Scientist: The target is the plastocyanin-like domain of halocyanin from Natronomonas pharaonis.

Target sequence: ADQFLTDNDALMYDGDITDETGQDEVVVVTGAGNNGFAFDPAAIRVDVGTTVTWEWTGDGGAHNVVSEPESDFEFESDRVDEEGFTFEQTFDDEGVALYVCTPHRAQGMYGAVIVE

Starting binder: NNLYEKLSEEELEEAVEIAEEVHEKYVEANKLDPKKPEEADGHAFAYFALQNYSEEEQRLTYHGAKELAEKYKNNPELYKLFRDTARVLAEQLQ

Folding the sequences together gives this model.
């Protein structure tokens, strides 16, 4: 996860993975940062069985949440620019979800979920 | 270099060419499908131009995006793409 986010210059990733273990549900802000080009938190650690909800701010244009090929999980949200839109994924197996907002790759809009 | 300076027809043609070239590079950088322009985003495209091109190329991209929005006014996805691009560039370049 760290290598993936570092190699892609992920916005709002400072090298620390936010520990969300012990939570049943976790929210990732979609369209965070000054220009709306970030996921916040960029990297999280969750327990198996956690539901992660991406929630759109409406900032930064249209966003999606799309797993990368090296990810252990496969998912793809709609591409939406509406505040309050949500996309949910329940992670039932250990692994690492590596994902991107496809129109914002060059802006560094990447994230990771470590499921353990 | 007034952003709202009236351009000649020849200058507008150049602006469209530049905007299309910058858009092509944006598409490549983001690994988007060039045959599916609706996958692009105007905010991202505008910032790609701001981050990677000269001020003059950015101004030409603004004018080119305005022309492309008019050209594609009957295609909602392309219209939105280029309208949003022009809006963001106007905000950032003034």
């Amino acid at each position: 996860a760290d290598q993936f986010l570092t190699d892609n210059d992920a916005l709002m990733y400072d090298g620390d993975i936010t520990d969300e273990t012990g939570q049943d549900e976790v929210v990732v802000v979609t369209g965070a940062g000054n220009n709306g080009f970030a996921f916040d938190p960029a990297a999280i650690r969750v327990d198996v069985g956690t539901t992660v909800t991406w929630e759109w701010t409406g900032d930064g244009g249209a966003h999606n949440v799309v797993s990368e090929p090296e990810s252990d999980f496969e998912f793809e949200s709609d591409r939406v620019d509406e505040e309050g839109f949500t996309f949910e994924q329940t992670f039932d197996d250990e692994g690492v979800a590596l994902y991107v907002c496809t129109p914002h790759r060059a802006q560094g809009m990447y994230g990771a979920v470590i499921v353990e | 270099n007034n952003l709202y300076e009236k351009l000649s027809e020849e200058e507008l043609e150049e602006a469209v060419e530049i905007a299309e070239e910058v858009h092509e590079k944006y598409v490549e950088a983001n690994k988007l499908d060039p045959k599916k322009p609706e996958e692009a985003d105007g905010h991202a495209f505008a910032y790609f131009a701001l981050q990677n091109y000269s001020e003059e190329e950015q101004r030409l991209t603004y004018h080119g995006a305005k022309e492309l929005a008019e050209k594609y006014k009957n295609n909602p996805e392309l219209y939105k793409l280029f309208r949003d691009t022009a809006r963001v560039l106007a905000e950032q370049l003034q």

All structures and binding effects here are computed predictions, not measurements.

What do G64->A and A90->L do to the starting binder, our baseline?

Colleague: Computed binding stays about level. These positions, in helices 3 and 4, have no lasting contact with the target before or after. The baseline stands.

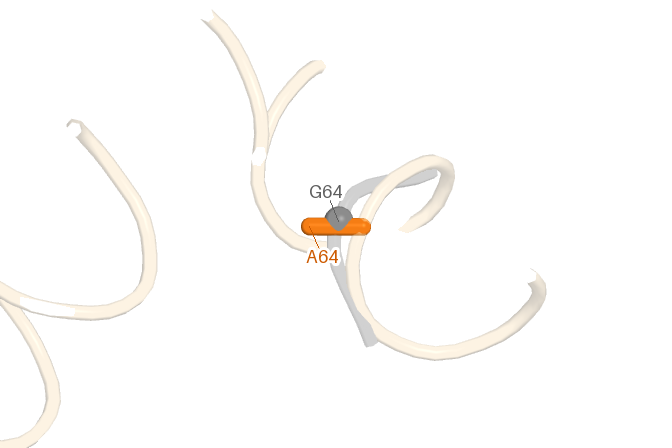
G64->A, with no target residue close enough to draw; close-ups show old side chains in gray, new ones in orange and target residues in blue. Here and below, any dashes link polar atoms that lie close in one sampled model; a bond that most other predictions lack is treated as absent in the text.

Scientist: What about K80->M, in helix 4?

Colleague: It is expected to hurt, so K80 stays. Lysine forms a salt bridge with the target's D81, which neutral methionine cannot. A new backbone hydrogen bond from binder A40 to target R79 apparently doesn't compensate.

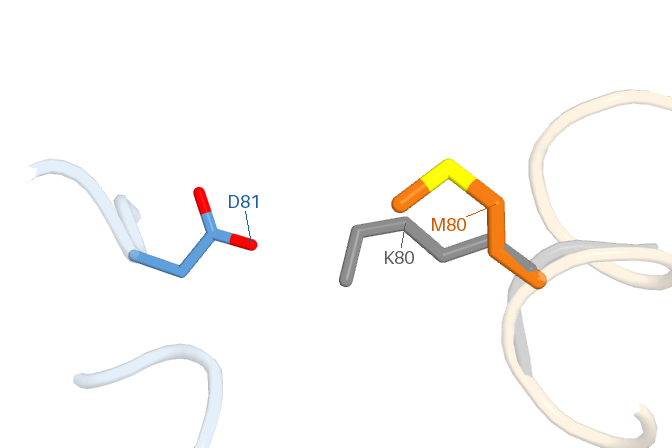
K80->M with target D81.

Scientist: And A44->G, in helix 2?

Colleague: Computed binding goes up sharply, and this candidate becomes the baseline. Alanine rests against the target's H104, whereas glycine only grazes F37, P103, H104 and Q107. Binder N30 also gains a hydrogen bond to the backbone of H104. Removing the methyl group may let the surrounding residues settle more snugly onto the target.

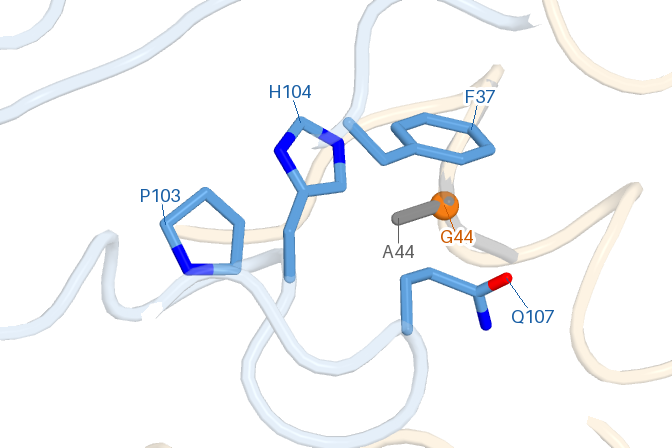
A44->G with target F37, P103, H104 and Q107.

Scientist: How do E39->Q and R83->E compare?

Colleague: They are expected to make little difference and aren't kept. Charged or neutral, loop residue 39 just brushes the target's R79 and P103. Position 83, in helix 4, has no sustained contact either way.

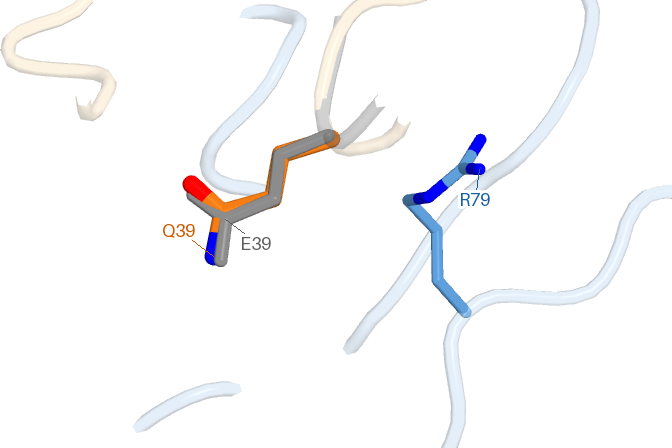
E39->Q with target R79.

Scientist: Suppose we combine G44->F and F48->K in helix 2.

Colleague: That candidate is far less likely to bind, by the model, and is dropped. It has no reliable placement on the target. Phenylalanine probably overfills a spot where even alanine seemed crowded, while lysine puts a charge where F48 lay against the target's A106. Either or both could be responsible.

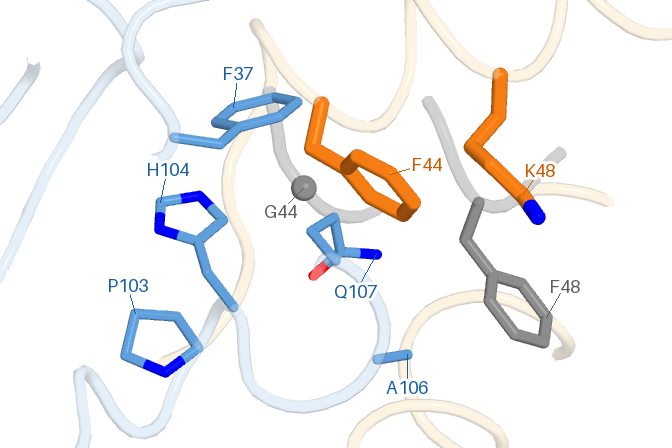
G44->F and F48->K with target F37, P103, H104, A106 and Q107.

Scientist: What happens with N30->L and E77->I?

Colleague: Computed binding goes down steeply, with no dependable bound structure, so neither is kept. In helix 1, N30 hydrogen-bonds to the target's backbone at H104, R105 and A106. In helix 4, E77 forms a salt bridge with target R79. Hydrocarbon side chains can do neither job, though this pairing can't tell us which matters more.

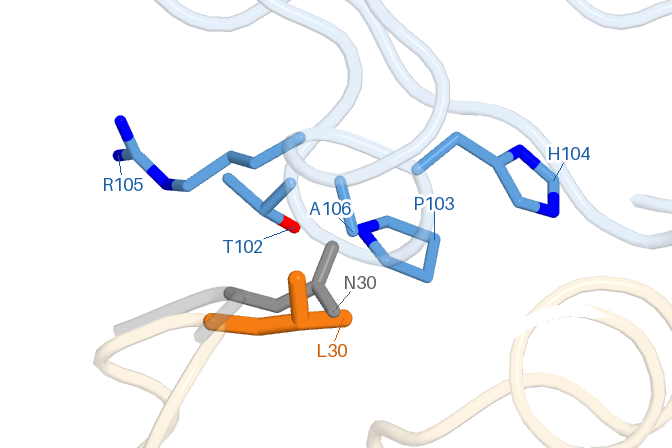
N30->L with target T102, P103, H104, R105 and A106.

Scientist: And N75->H?

Colleague: Computed binding hardly moves. Neither side chain engages the target from this loop position, and the baseline stays.

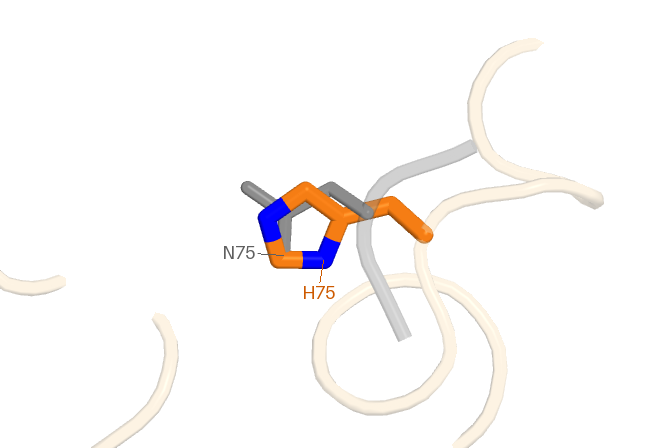
N75->H, with no target residue near enough to show.

Scientist: What about E57->Q with Y79->E?

Colleague: The candidate is about as likely to bind, by the model, and isn't adopted. These binder positions, in helices 3 and 4, make no regular contact with the target in either form.

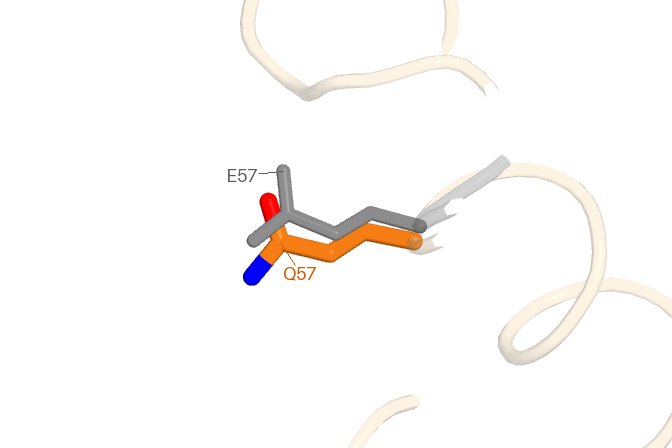
E57->Q, with no target residue in drawing range.

Scientist: How do N30->D and Q51->N fare?

Colleague: They are expected to hurt badly and are set aside. D30 keeps asparagine's contacts, but the shorter N51, in helix 2, loses glutamine's hydrogen bond to the target's Q107. Binder F48 also comes off target A106, although K80 now rests against D81. Aspartate lacks asparagine's amide donor, so it may suit this backbone less well, but the changes can't be separated.

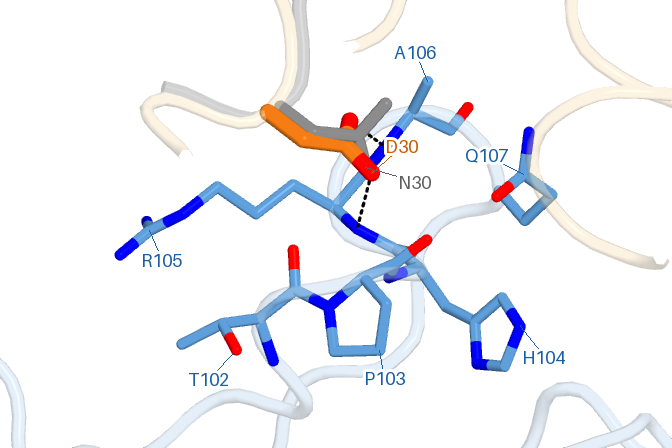
N30->D with target T102, P103, H104, R105, A106 and Q107.

Scientist: What do E38->L and F48->A do?

Colleague: Computed binding goes down a long way, so the baseline holds. Loop residue 38 keeps its hydrogen bond to the target's R79, since that uses the binder's backbone. Alanine at 48 no longer reaches target A106, and N30 loses its bond to the H104 backbone. The missing ring is a plausible cause, but so is removing a negative charge near R79.

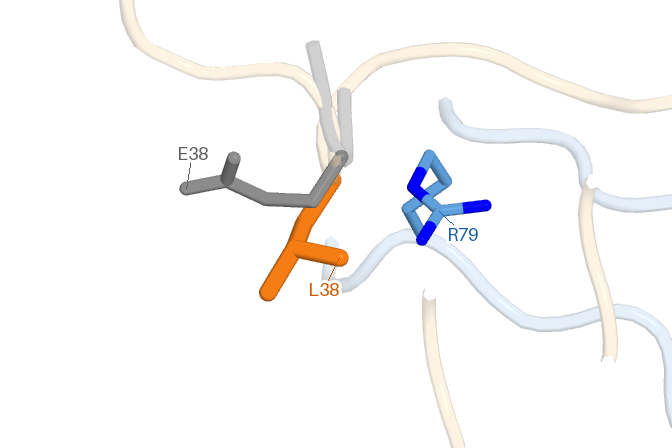
E38->L with target R79.

Scientist: And K6->E together with H23->Y?

Colleague: The candidate is more likely to bind, by the model, and becomes the baseline with both changes. Neither position, 6 in a loop or 23 in helix 1, has a persistent target contact before or after. The contacts don't explain the gain, and neither change can be credited alone.

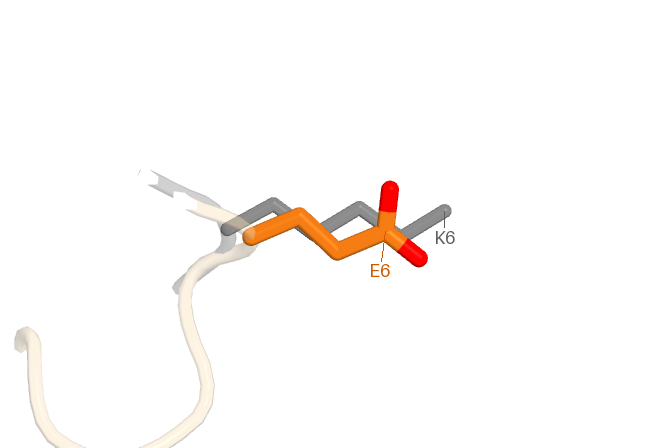
K6->E, with no target residue close enough to draw.

Scientist: What about A29->N and E38->D?

Colleague: They are expected to hurt and aren't carried forward. In helix 1, A29 skims the target's R105 and A106, while asparagine skims only A106. D38 retains both the negative charge and the backbone hydrogen bond to target R79. Such small contact differences leave the cause unclear.

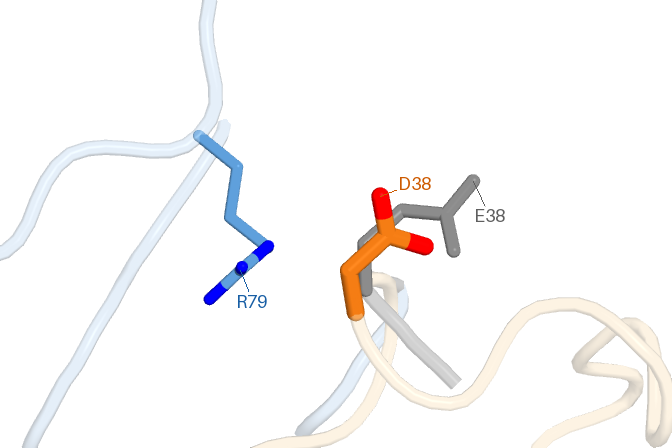
E38->D with target R79.

Scientist: Take L32->F with E39->M, both in loops.

Colleague: Computed binding goes down heavily, and the baseline stays. Phenylalanine lies against the target's T102 and P103, as leucine does. Methionine adds faint contact with target N64 and T102 to that with R79 and P103. No contact disappears, so there is no obvious explanation there.

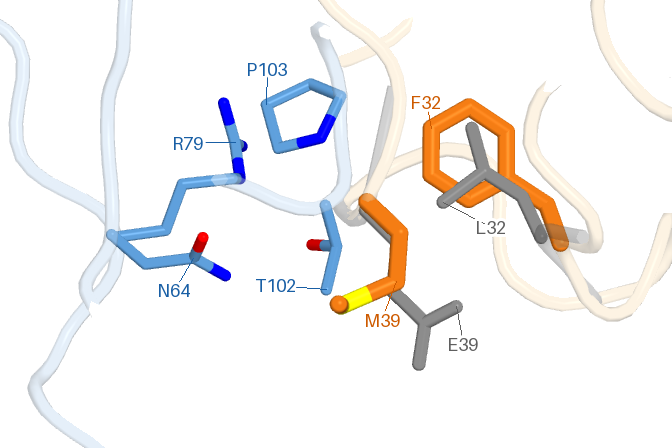
L32->F and E39->M with target N64, R79, T102 and P103.

Scientist: And L32->F by itself?

Colleague: It is expected to hurt greatly, so L32 stays. This change alone is enough for a loss like the pair's. The target partners are still T102 and P103, so I infer a problem of shape: a broad, rigid ring may fit them less well than branched leucine.

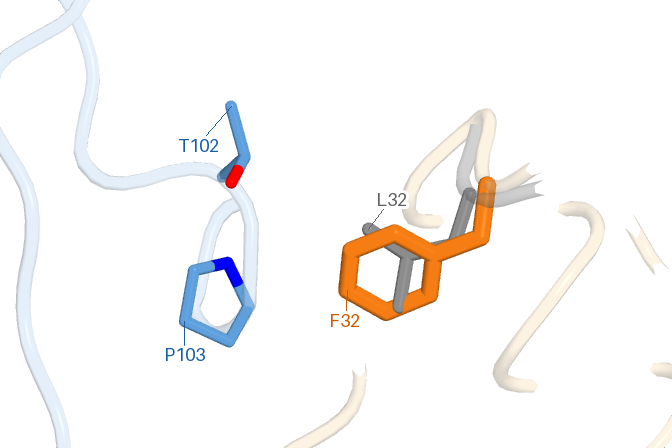
L32->F with target T102 and P103.

Scientist: What happens with N30->H and H43->S?

Colleague: The candidate is much less likely to bind, by the model, and is discarded. No convincing complex emerges. In this baseline, N30 hydrogen-bonds to the target's backbone at R105 and A106, a geometry histidine may not match. H43, in helix 2, covers target F37, G60 and G61, which serine is probably too small to do. Either could account for the result.

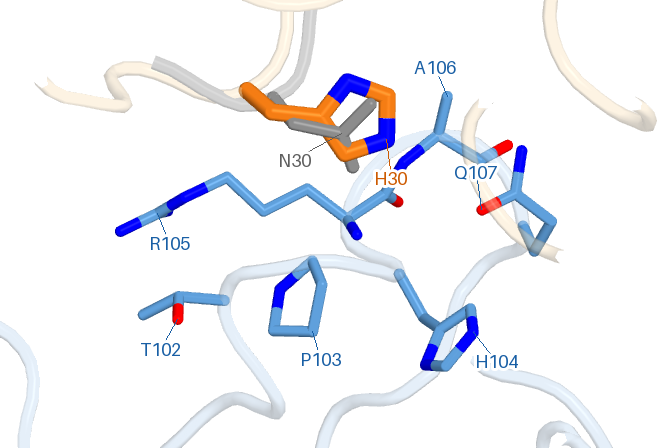
N30->H with target T102, P103, H104, R105, A106 and Q107.

Scientist: How about N30->F?

Colleague: Computed binding goes down drastically, and the binder's position becomes uncertain, so N30 stays. Phenylalanine adds bulk and cannot make asparagine's side-chain hydrogen bonds to the R105 and A106 backbone. With the leucine, aspartate and histidine candidates, this suggests the site wants a small, neutral amide, though only phenylalanine appears without a second change.

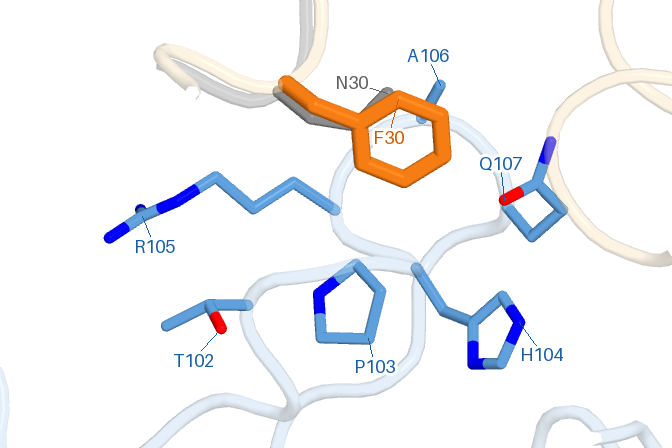
N30->F with target T102, P103, H104, R105, A106 and Q107.

Scientist: And D41->I, in the loop before helix 2?

Colleague: It is expected to hurt severely, leaving no trustworthy bound arrangement, and isn't kept. D41 nestles against the target's G61, A62, P103 and H104, hydrogen-bonding to H104 and to the backbone of A62. Isoleucine would probably leave those polar groups without a partner.

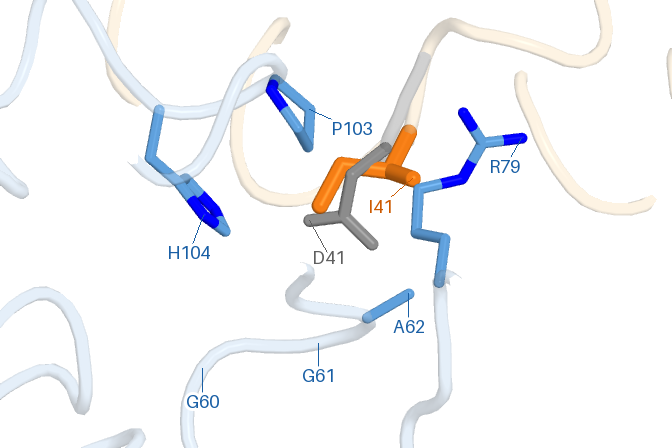
D41->I with target G60, G61, A62, R79, P103 and H104.

Scientist: Which design is best overall?

Colleague: The one carrying A44->G, K6->E and H23->Y. It is far more likely to bind than the start, by the model, and its predicted interface is confident.

Final binder: NNLYEELSEEELEEAVEIAEEVYEKYVEANKLDPKKPEEADGHGFAYFALQNYSEEEQRLTYHGAKELAEKYKNNPELYKLFRDTARVLAEQLQ

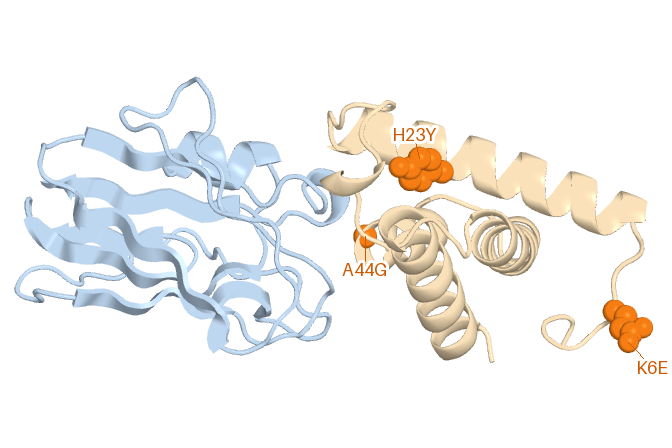
The final complex, with the target pale blue, the binder pale orange and side chains that differ from the start as orange spheres.

Scientist: So what does this target want from a binder?

Colleague: The predictions favor a close fit around its stretch from T102 to Q107, held by well-placed polar groups. On the binder, that means asparagine at 30 for the R105 and A106 backbone, aspartate at 41 for A62 and H104, leucine at 32 against T102 and P103, and glycine at 44 to leave room. At the edge, they favor a positive K80 opposite target D81.

They also support keeping H43 over target F37, G60 and G61, F48 on A106, and Q51 bonded to Q107, though those binder residues change only in pairs. Binder Y26 and Y47 hydrogen-bond to the target's P103 backbone and N35 respectively, but are never varied. Avoid added bulk at 30, 32 or 44, and hydrophobic replacements for the polar side chains at 30, 41 and 80.